# A nanobody against an Akkermansia nucleotidyltransferase domain

The surface this nanobody covers is built from strands bearing acidic and hydrophobic side chains, together with neighbouring loops and helices rich in leucine. It belongs to a polymerase beta nucleotidyltransferase domain-containing protein from Akkermansia.

The target's sequence: MCGKSEHDGGERGLNDGLTAKVRSGIREILSQTPQIRKAVLFGSRALGTWKPASDIDLALEGEELDLSVLLTLQAHLTELNLPVEVDLIIRNRITNPDLEHHIHAYGKEWFSRSME

The starting nanobody, of 122 residues: EVQLVESGGGVVQPGGSLRLSCAASGFLIRVVLMYWYRQAAGIERELIASIFSSSFIKYVDSVKGRFTISRDNSENTMYLQMNSLRAEDTGLYYCAADLGVLFGDLTEELYWGQGTLVTVSS

Predicted starting complex, target first:
């Protein structure tokens, strides 16, 4: 979890169509996964073009991320019983230049862990 | 073991429609980029569509407005709905997956299925 003040449901600059409760639930799961150094929201919710049924797309950064970590993380996210899908991709292994550009240009950081 | 199995190809008249499926096993399609390629006789495979999620989908110009890529995460299956088919759409259609993001193997960036044949003829 980011160590700054807690974010409320009207977070400034966010037009992602999500409630603070949904963001908190997802962030809590991310914070409990030590392999995640950073998580960046991308896709329609980052662009502000979302619809209620739009996926929540997260690009994860961390050198120790692998398929096993993603499967465990996906299982925990499923337990939130959200009405939309949460999609995960390991960002530091993306080779598709359009996707990397999109995340760089429009991504919104949701979670960051200190490197200390 | 990773496996991609395409199906749904066939013979169709110009203007017709087909829906291709790509069933995946050995990994979750929701955590990688997935692609459709096609290959006409005597030509290199060409990328025609890519998907990571409903909000990250790309098409080449020649299929925009006619083809729709989608996925069903509960069935671990990707689809290609092909409408308004033309003779130049004839070819082998392959699904492919970027498994490098999961396994860290940079020497083979895409894992391929065996292909399904689409023939558009009058």
């Amino acid at each position: 979890m980011c160590g700054k003040s807690e974010h409320d449901g009207g977070e400034r600059g966010l037009n992602d169509g999500l409630t603070a409760k949904v963001r908190s639930g997802i962030r809590e799961i991310l914070s409990q996964t030590p392999q995640i150094r950073k998580a960046v929201l991308f896709g329609s919710r980052a662009l502000g073009t979302w619809k209620p049924a739009s996926d929540i797309d997260l690009a994860l950064e961390g050198e120790e991320l692998d398929l096993s970590v993603l499967l465990t993380l996906q299982a925990h996210l499923t337990e939130l019983n959200l009405p939309v899908e949460v999609d995960l991709i390991i960002r530091n292994r993306i080779t598709n230049p359009d996707l990397e550009h999109h995340i760089h240009a429009y991504g919104k950081e949701w979670f960051s862990r200190s490197m200390e | 073991e990773v496996q991609l199995v395409e199906s749904g190809g066939g013979v169709v008249q110009p203007g017709g429609s087909l829906r291709l499926s790509c069933a995946a096993s050995g990994f979750l399609i929701r955590v990688v980029l997935m692609y459709w390629y096609r290959q006409a006789a005597g030509i290199e495979r060409e990328l025609i569509a890519s998907i990571f999620s409903s909000s990250f989908i790309k098409y080449v110009d020649s299929v925009k407005g006619r083809f729709t890529i989608s996925r069903d995460n509960s069935e671990n299956t990707m689809y290609l709905q092909m409408n308004s088919l033309r003779a130049e759409d004839t070819g082998l259609y392959y699904c492919a997956a970027d498994l490098g993001v999961l396994f860290g193997d940079l020497t083979e960036e895409l894992y391929w299925g065996q292909g399904t044949l689409v023939t558009v003829s009058s």

Every structure and binding effect here is computed, not measured. Residues are numbered sequentially along each chain, without an antibody numbering scheme. All mutations are in the binder, and each variant is made from and compared with the running best, initially the starting design.

## 1. Phe56Asn

Can you tell me whether Phe56Asn binds more tightly or more loosely than the running best? Far more loosely, by prediction. In CDR2, Phe56 rests against the target's Asp98, Leu99 and His102. The variant cannot be placed reliably, but a small, polar asparagine probably covers this helical patch poorly. Phenylalanine stays.

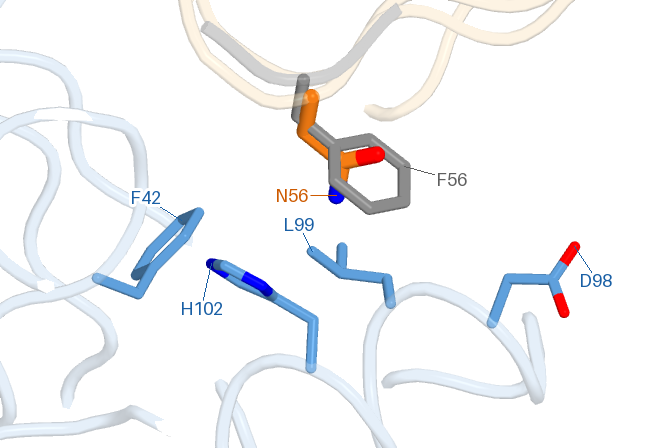
Phe56Asn laid onto the earlier pose, with the old side chain gray, the new one orange, and target Phe42, Asp98, Leu99 and His102 blue. The close-ups each come from a single predicted structure, whose polar contacts are dashed; a bond that most other predictions lack is treated as absent in the text.

## 2. Ser53Met

How would you rate Ser53Met: does it help, hurt or do neither? It is predicted to hurt badly. Ser53, in CDR2, hydrogen-bonds to target Asp57. The new pose is uncertain, though methionine has no hydroxyl to offer that carboxylate and may be too long for the space.

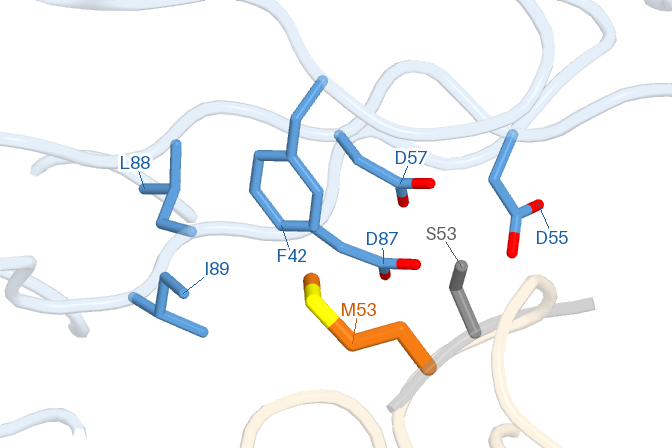
Ser53Met with target Phe42, Asp55, Asp57 and Asp87.

## 3. Phe52Asn and Gly104Glu

Is Phe52Asn with Gly104Glu harmful or helpful to the complex? Very harmful, as computed. Phe52 lies against target Phe42, Asp87 and Ile89, while Gly104 in CDR3 only grazes target Arg93. Losing the aromatic ring is a plausible cause, but with two mutations and no dependable pose we cannot assign blame.

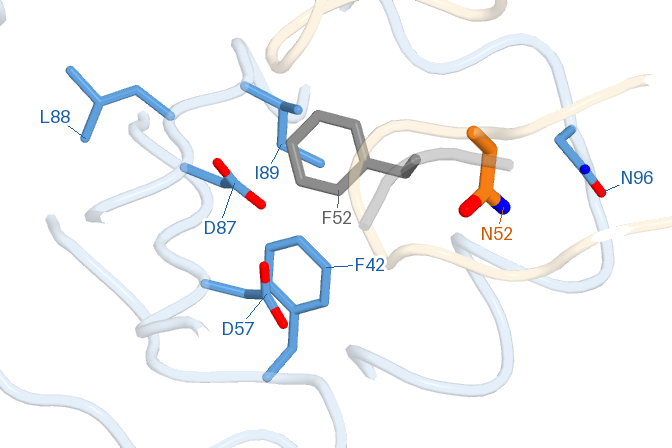
Phe52Asn with target Phe42, Asp87 and Ile89.

## 4. Ser53Trp

Could Ser53Trp cost the binder some of its grip? Yes, the predicted grip loosens greatly. The hydroxyl that bonds to target Asp57 again gives way to something bulky. Crowding and the loss of that bond are reasonable guesses, although the variant's placement is unresolved.

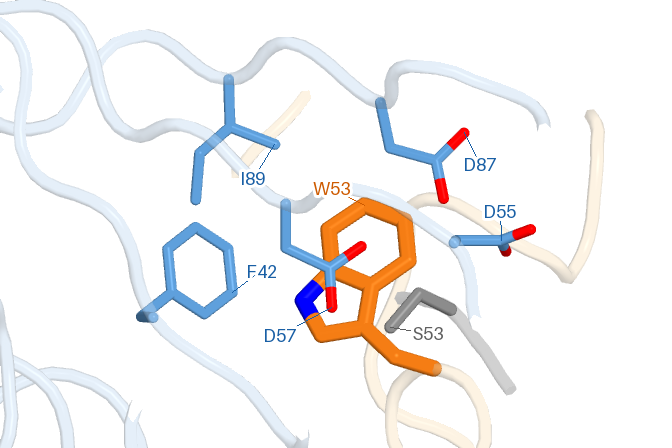
Ser53Trp with target Asp55, Asp57 and Asp87.

## 5. Tyr35Ser

How would you characterise the outcome of Tyr35Ser? Predicted binding is impaired. Tyr35, in CDR1, hydrogen-bonds to target Asn96. Serine also carries a hydroxyl, but presumably cannot reach as far; there is no trustworthy pose to confirm this.

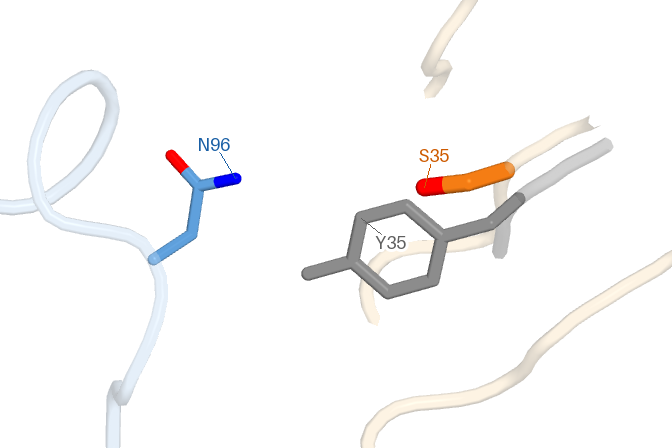
Tyr35Ser with target Asn96.

## 6. Ser55Asn and Lys58Asn

Assume Ser55Asn and Lys58Asn are introduced: is binding predicted to drop? Yes, it is. Ser55 sits against target Gly43 and Ser44 and hydrogen-bonds to Asp57, whereas binder Lys58 only brushes target Asp98. Asparagine may fit serine's niche poorly, but the pose is uncertain and neither mutation is tested alone. The starting design remains the running best.

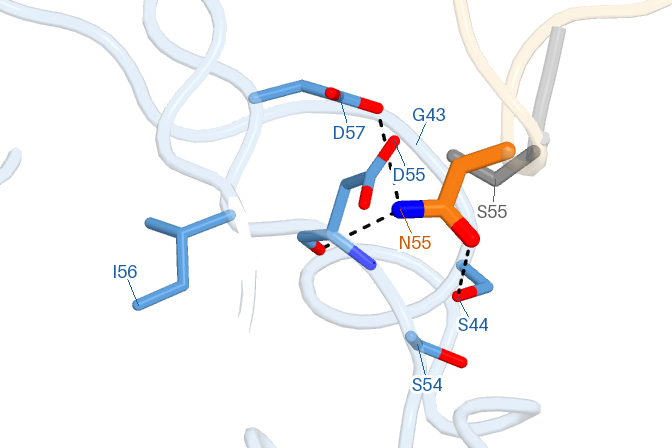
Ser55Asn with target Gly43, Ser44, Asp55 and Asp57.

## 7. Leu28Pro

Would you say Leu28Pro binds more tightly or more loosely? Far more tightly, the prediction says. Leu28, in CDR1, touches target Leu71, and proline touches both Leu67 and Leu71. Its compact ring seems to suit these helical leucines, and its restricted backbone may steady the loop. Pro28 is carried forward.

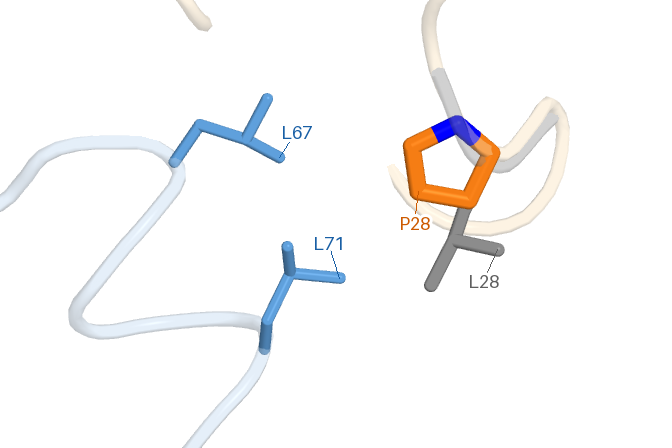
Leu28Pro with target Leu67 and Leu71.

## 8. Gly100Tyr

Does Gly100Tyr help, hurt or make no difference? It is predicted to help. Gly100, in CDR3, scarcely reaches target Arg93, while tyrosine lies against both Arg93 and Thr95. The ring probably supplies packing surface where glycine has no side chain to offer. Tyr100 joins the running best.

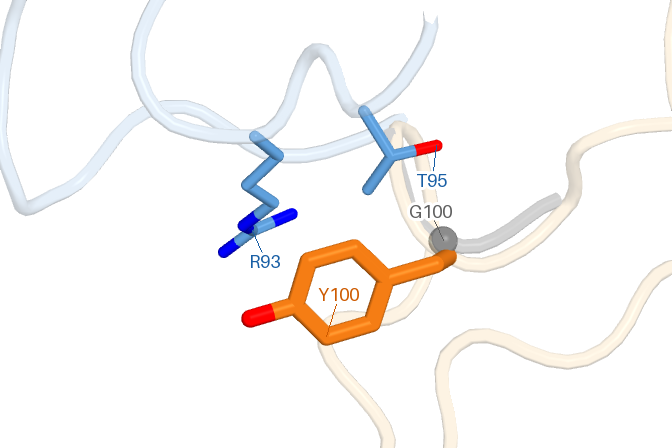
Gly100Tyr with target Arg93 and Thr95.

## 9. Glu108Gln

Is Glu108Gln harmful or helpful? Neither; its computed effect is roughly neutral. Glu108, in CDR3, rests on target Thr95, which glutamine only skims. Neither the charge nor that contact appears to matter much, and Glu108 stays.

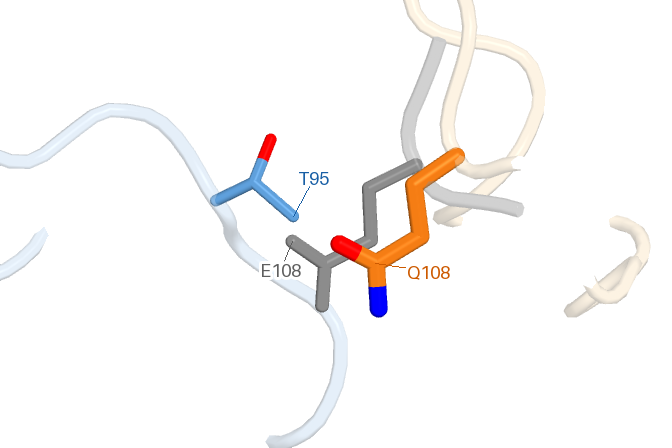
Glu108Gln with target Thr95.

## 10. Val31Met and Phe56Tyr

Could Val31Met with Phe56Tyr weaken the binder's hold? No, the modelled hold tightens. In CDR1, Val31 touches only target Leu70, while the longer methionine also reaches Leu71 and Gln74. Phe56 here contacts target Asp98 and Leu99; tyrosine contacts Phe42, Leu99 and His102.

Nearby, binder Phe52 gains contact with target Asp57, and binder Ser53 and Ser54 add contacts with target Asp55. Fuller helix coverage and a better-seated CDR2 could each contribute, so neither mutation takes sole credit. Both are carried forward.

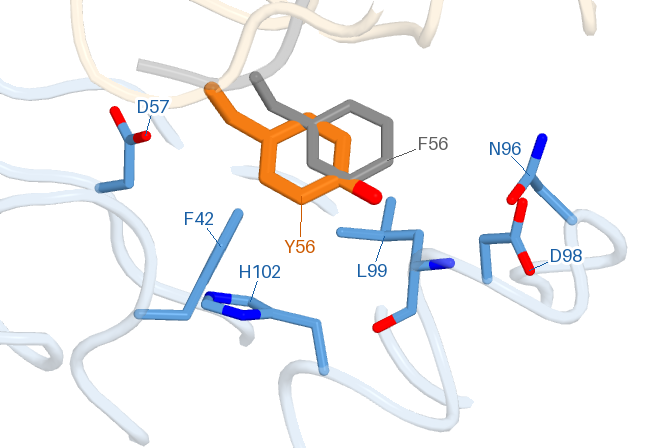
Phe56Tyr with target Phe42, Asp98, Leu99 and His102.

## 11. Leu102Arg

What outcome do you expect from Leu102Arg? Severely impaired binding is predicted. Leu102, in CDR3, leans on target Leu67 and hydrogen-bonds through its backbone to Arg93. Arginine makes only glancing contact with target Asp66, Leu67 and Arg93, and binder Pro28 loses Leu67 too. A positive charge likely sits poorly between a leucine and another arginine. Leu102 stays.

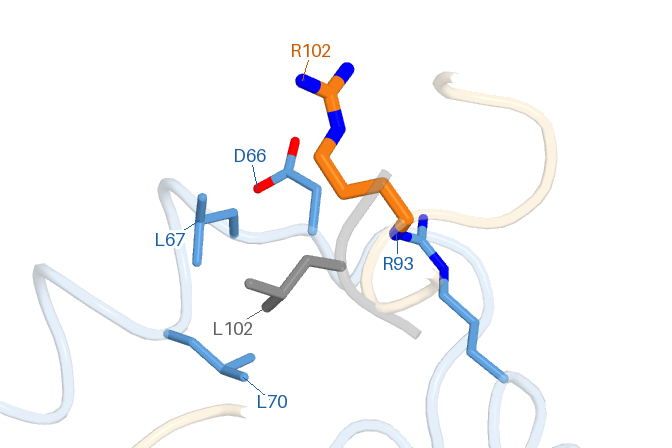
Leu102Arg with target Asp66, Leu67 and Arg93.

## 12. Ser53Met

Suppose Ser53Met is introduced into the present running best: is binding predicted to drop? Yes, steeply. Serine touches target Asp55 and Asp87 and hydrogen-bonds to Asp57. Methionine reaches target Phe42, Asp87 and Ile89 but gives up that bond.

Some contacts appear elsewhere, while binder Pro28, Arg30 and Met31 lose target Leu67, Gln74 and Leu70, respectively. Extra hydrophobic contact apparently cannot replace a small hydrogen-bond donor here.

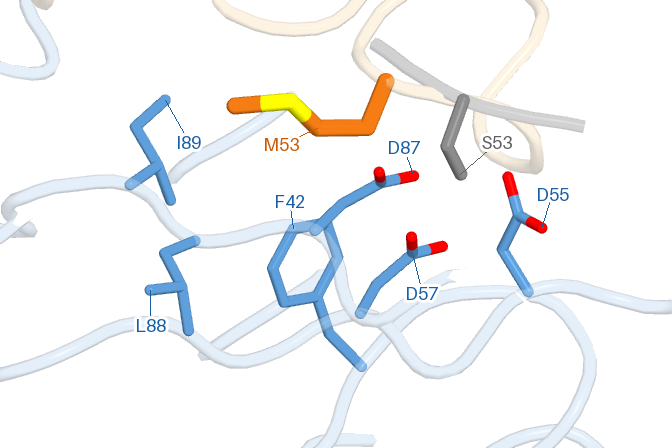
Ser53Met with target Phe42, Asp57, Asp87 and Ile89.

## 13. Pro28Ile and Val101Lys

Can you say whether Pro28Ile with Val101Lys binds more tightly or more loosely? Much more loosely, as modelled. Pro28 rests on target Leu67, whereas isoleucine merely grazes Leu71. In CDR3, Lys101 keeps valine's backbone bond to target Arg93 but lies against that residue instead of Ile89.

Binder Leu102 also loses target Leu67, and binder Arg30 loses target Gln74. The result fits proline's earlier advantage, though lysine's charge beside an arginine may also count.

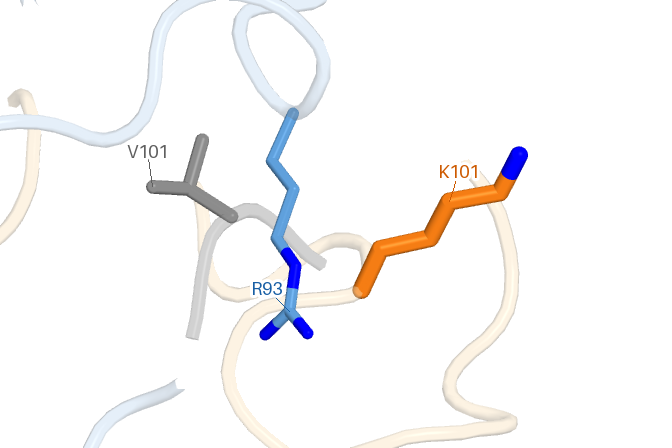
Val101Lys with target Arg93, the old binder laid onto the new pose.

## 14. Arg30Val and Asp98Tyr

How do you rate Arg30Val with Asp98Tyr: helpful, hurtful or neutral? The pair is predicted to hurt greatly. Arg30, in CDR1, forms salt bridges with target Glu85 and Asp87, bonds to the Val86 backbone and touches Gln74. Valine hardly reaches target Asp87 and Leu88.

In CDR3, binder Asp98 hydrogen-bonds to target Thr95. Tyrosine does too, adding bonds to the Arg93 and Thr95 backbones and contact with Ile94. The lost salt bridges probably outweigh any gain, although Arg30Val is not tested alone.

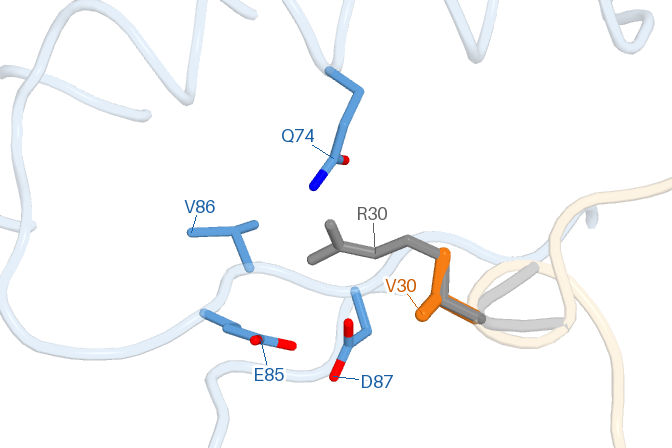
Arg30Val with target Gln74, Glu85, Val86 and Asp87.

## 15. Val101Thr

Does Val101Thr harm the complex or help it? Neither, by prediction. Threonine, similar to valine in shape, preserves the backbone bond to target Arg93 and trades contact with Ile89 for contact with Arg93. This suggests that valine's contact with Ile89 is replaceable. The running best keeps Val101.

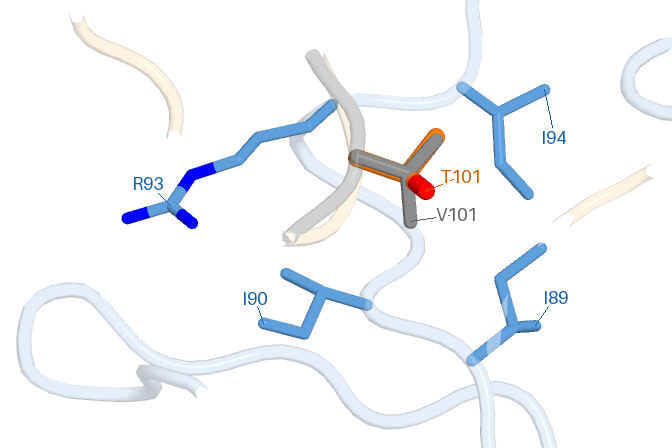
Val101Thr with target Ile89 and Arg93.

## 16. Asp98Met

Might Asp98Met cost the binder some grip? No, the computed grip stays about as before. The hydrogen bond to target Thr95 gives way to packing against Ile94 and Asn96. Binder Val101 gains target Ile94, while binder Arg30 loses target Gln74. Gains and losses may simply balance, and binder Asp98 is retained.

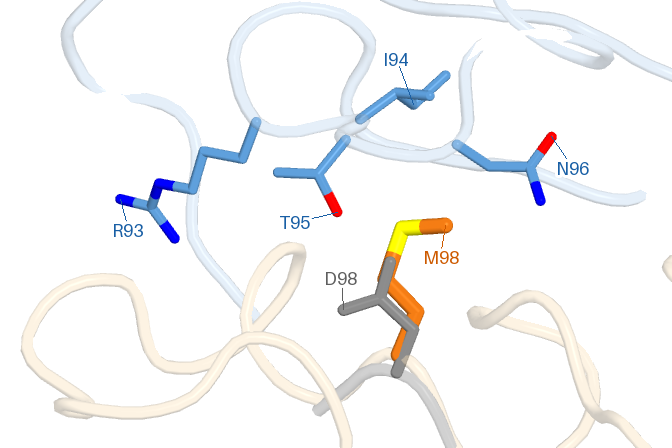
Asp98Met with target Ile94, Thr95 and Asn96.

## 17. Tyr35Ile and Phe52Met

How would you describe binding after Tyr35Ile and Phe52Met? Greatly impaired, according to the prediction. Ile35 loses tyrosine's bond to target Asn96 and finds no lasting partner. Met52 keeps target Phe42 and Ile89 but not the ring's contacts with Asp57, Asp87 and Leu88.

Binder Ser54 and Ser55 also lose their bonds to the target's Asp55 backbone, though Ser55 gains one to Asp57. Both aromatic side chains plausibly matter, but their shares cannot be separated here.

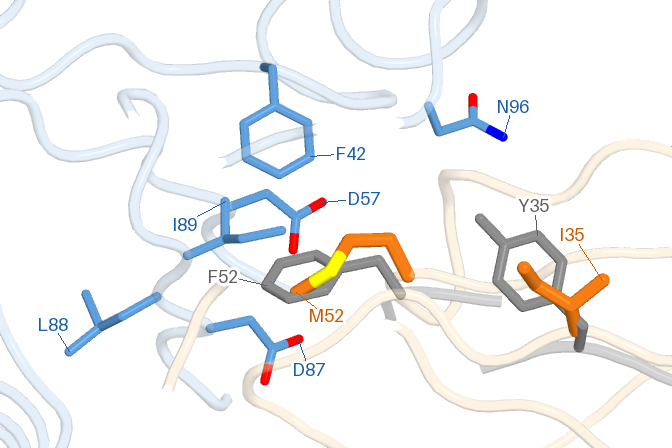
Phe52Met and Tyr35Ile with target Phe42, Asp87, Ile89 and Asn96.

## 18. Phe52Tyr and Ser53Asn

If Phe52Tyr and Ser53Asn are introduced, is binding expected to fall? Yes, a large drop is predicted. Tyr52 retains target Phe42, Asp87 and Ile89, leaves Asp57 and bonds to the Leu88 backbone. Asn53 bonds to target Asp57, as serine does, and also to Asp87.

Those contacts alone do not explain the drop. However, binder Ser54 loses both its bonds to target Asp55, so the larger side chains may unsettle a closely fitted loop. Neither is kept.

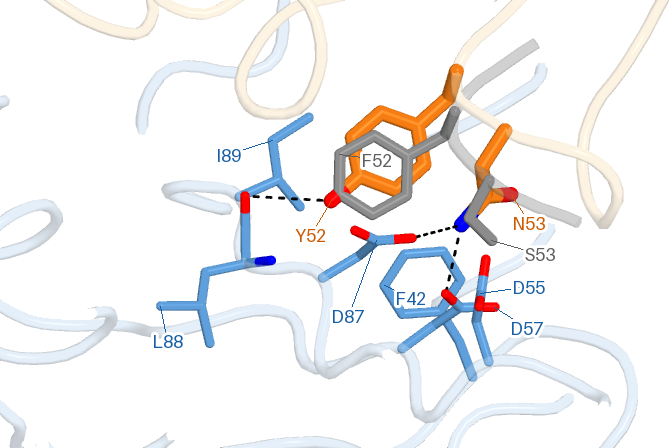
Phe52Tyr and Ser53Asn with target Asp55, Asp57, Asp87 and Leu88.

## 19. Met31Phe

Would you tell me whether Met31Phe binds more tightly or more loosely? Neither; it is predicted to bind about as well. Phenylalanine keeps methionine's contacts with target Leu70, Leu71 and Gln74 and adds Leu67 and Leu88. Meanwhile Arg71, in the binder's framework, loses its salt bridge to target Asp55, perhaps offsetting the extra packing. Met31 stays.

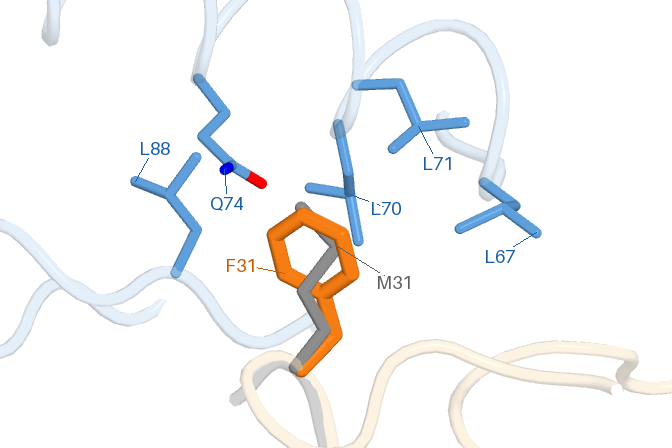
Met31Phe with target Leu67, Leu70, Leu71, Gln74 and Leu88.

## What does this target want from a binder?

The best design of the series carries Leu28Pro, Val31Met, Phe56Tyr and Gly100Tyr, and its predicted binding ranks far above that of the start.

Its sequence: EVQLVESGGGVVQPGGSLRLSCAASGFPIRMVLMYWYRQAAGIERELIASIFSSSYIKYVDSVKGRFTISRDNSENTMYLQMNSLRAEDTGLYYCAADLYVLFGDLTEELYWGQGTLVTVSS

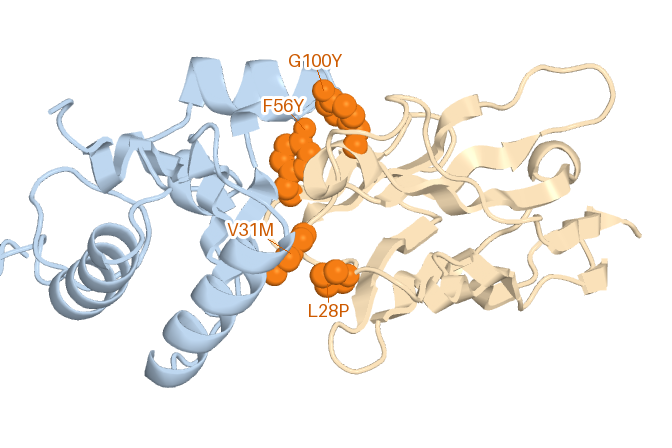
The whole final complex, with the target pale blue, the binder pale orange and the side chains that differ from the start as orange spheres.

Against the target's strands and adjoining loops, the predictions favor a closely fitted CDR2: phenylalanine at binder position 52, followed by small serines that hydrogen-bond to target Asp57, Asp55 and Ser44. They favor an aromatic ring at binder position 56, beside target Leu99 and His102, and a tyrosine at 35 to reach target Asn96. Binder Arg30 complements target Glu85 and Asp87 and appears worth keeping, though that evidence comes from a paired mutation.

Over the target's Leu67, Leu70 and Leu71, the predictions favor hydrophobic binder residues: proline at 28, methionine or phenylalanine at 31, and leucine at 102. Binder Tyr100 adds cover over target Arg93 and Thr95, while the backbones of binder residues 101 and 102 hold Arg93. Methionine at binder position 98, threonine at 101 and glutamine at 108 are tolerated without predicted gain.

The predictions disfavor bulk at binder position 53, arginine at 102, and small polar replacements for the aromatic residues at 35 and 56. Added contacts do not guarantee a better design, particularly when existing hydrogen bonds or salt bridges are lost in exchange.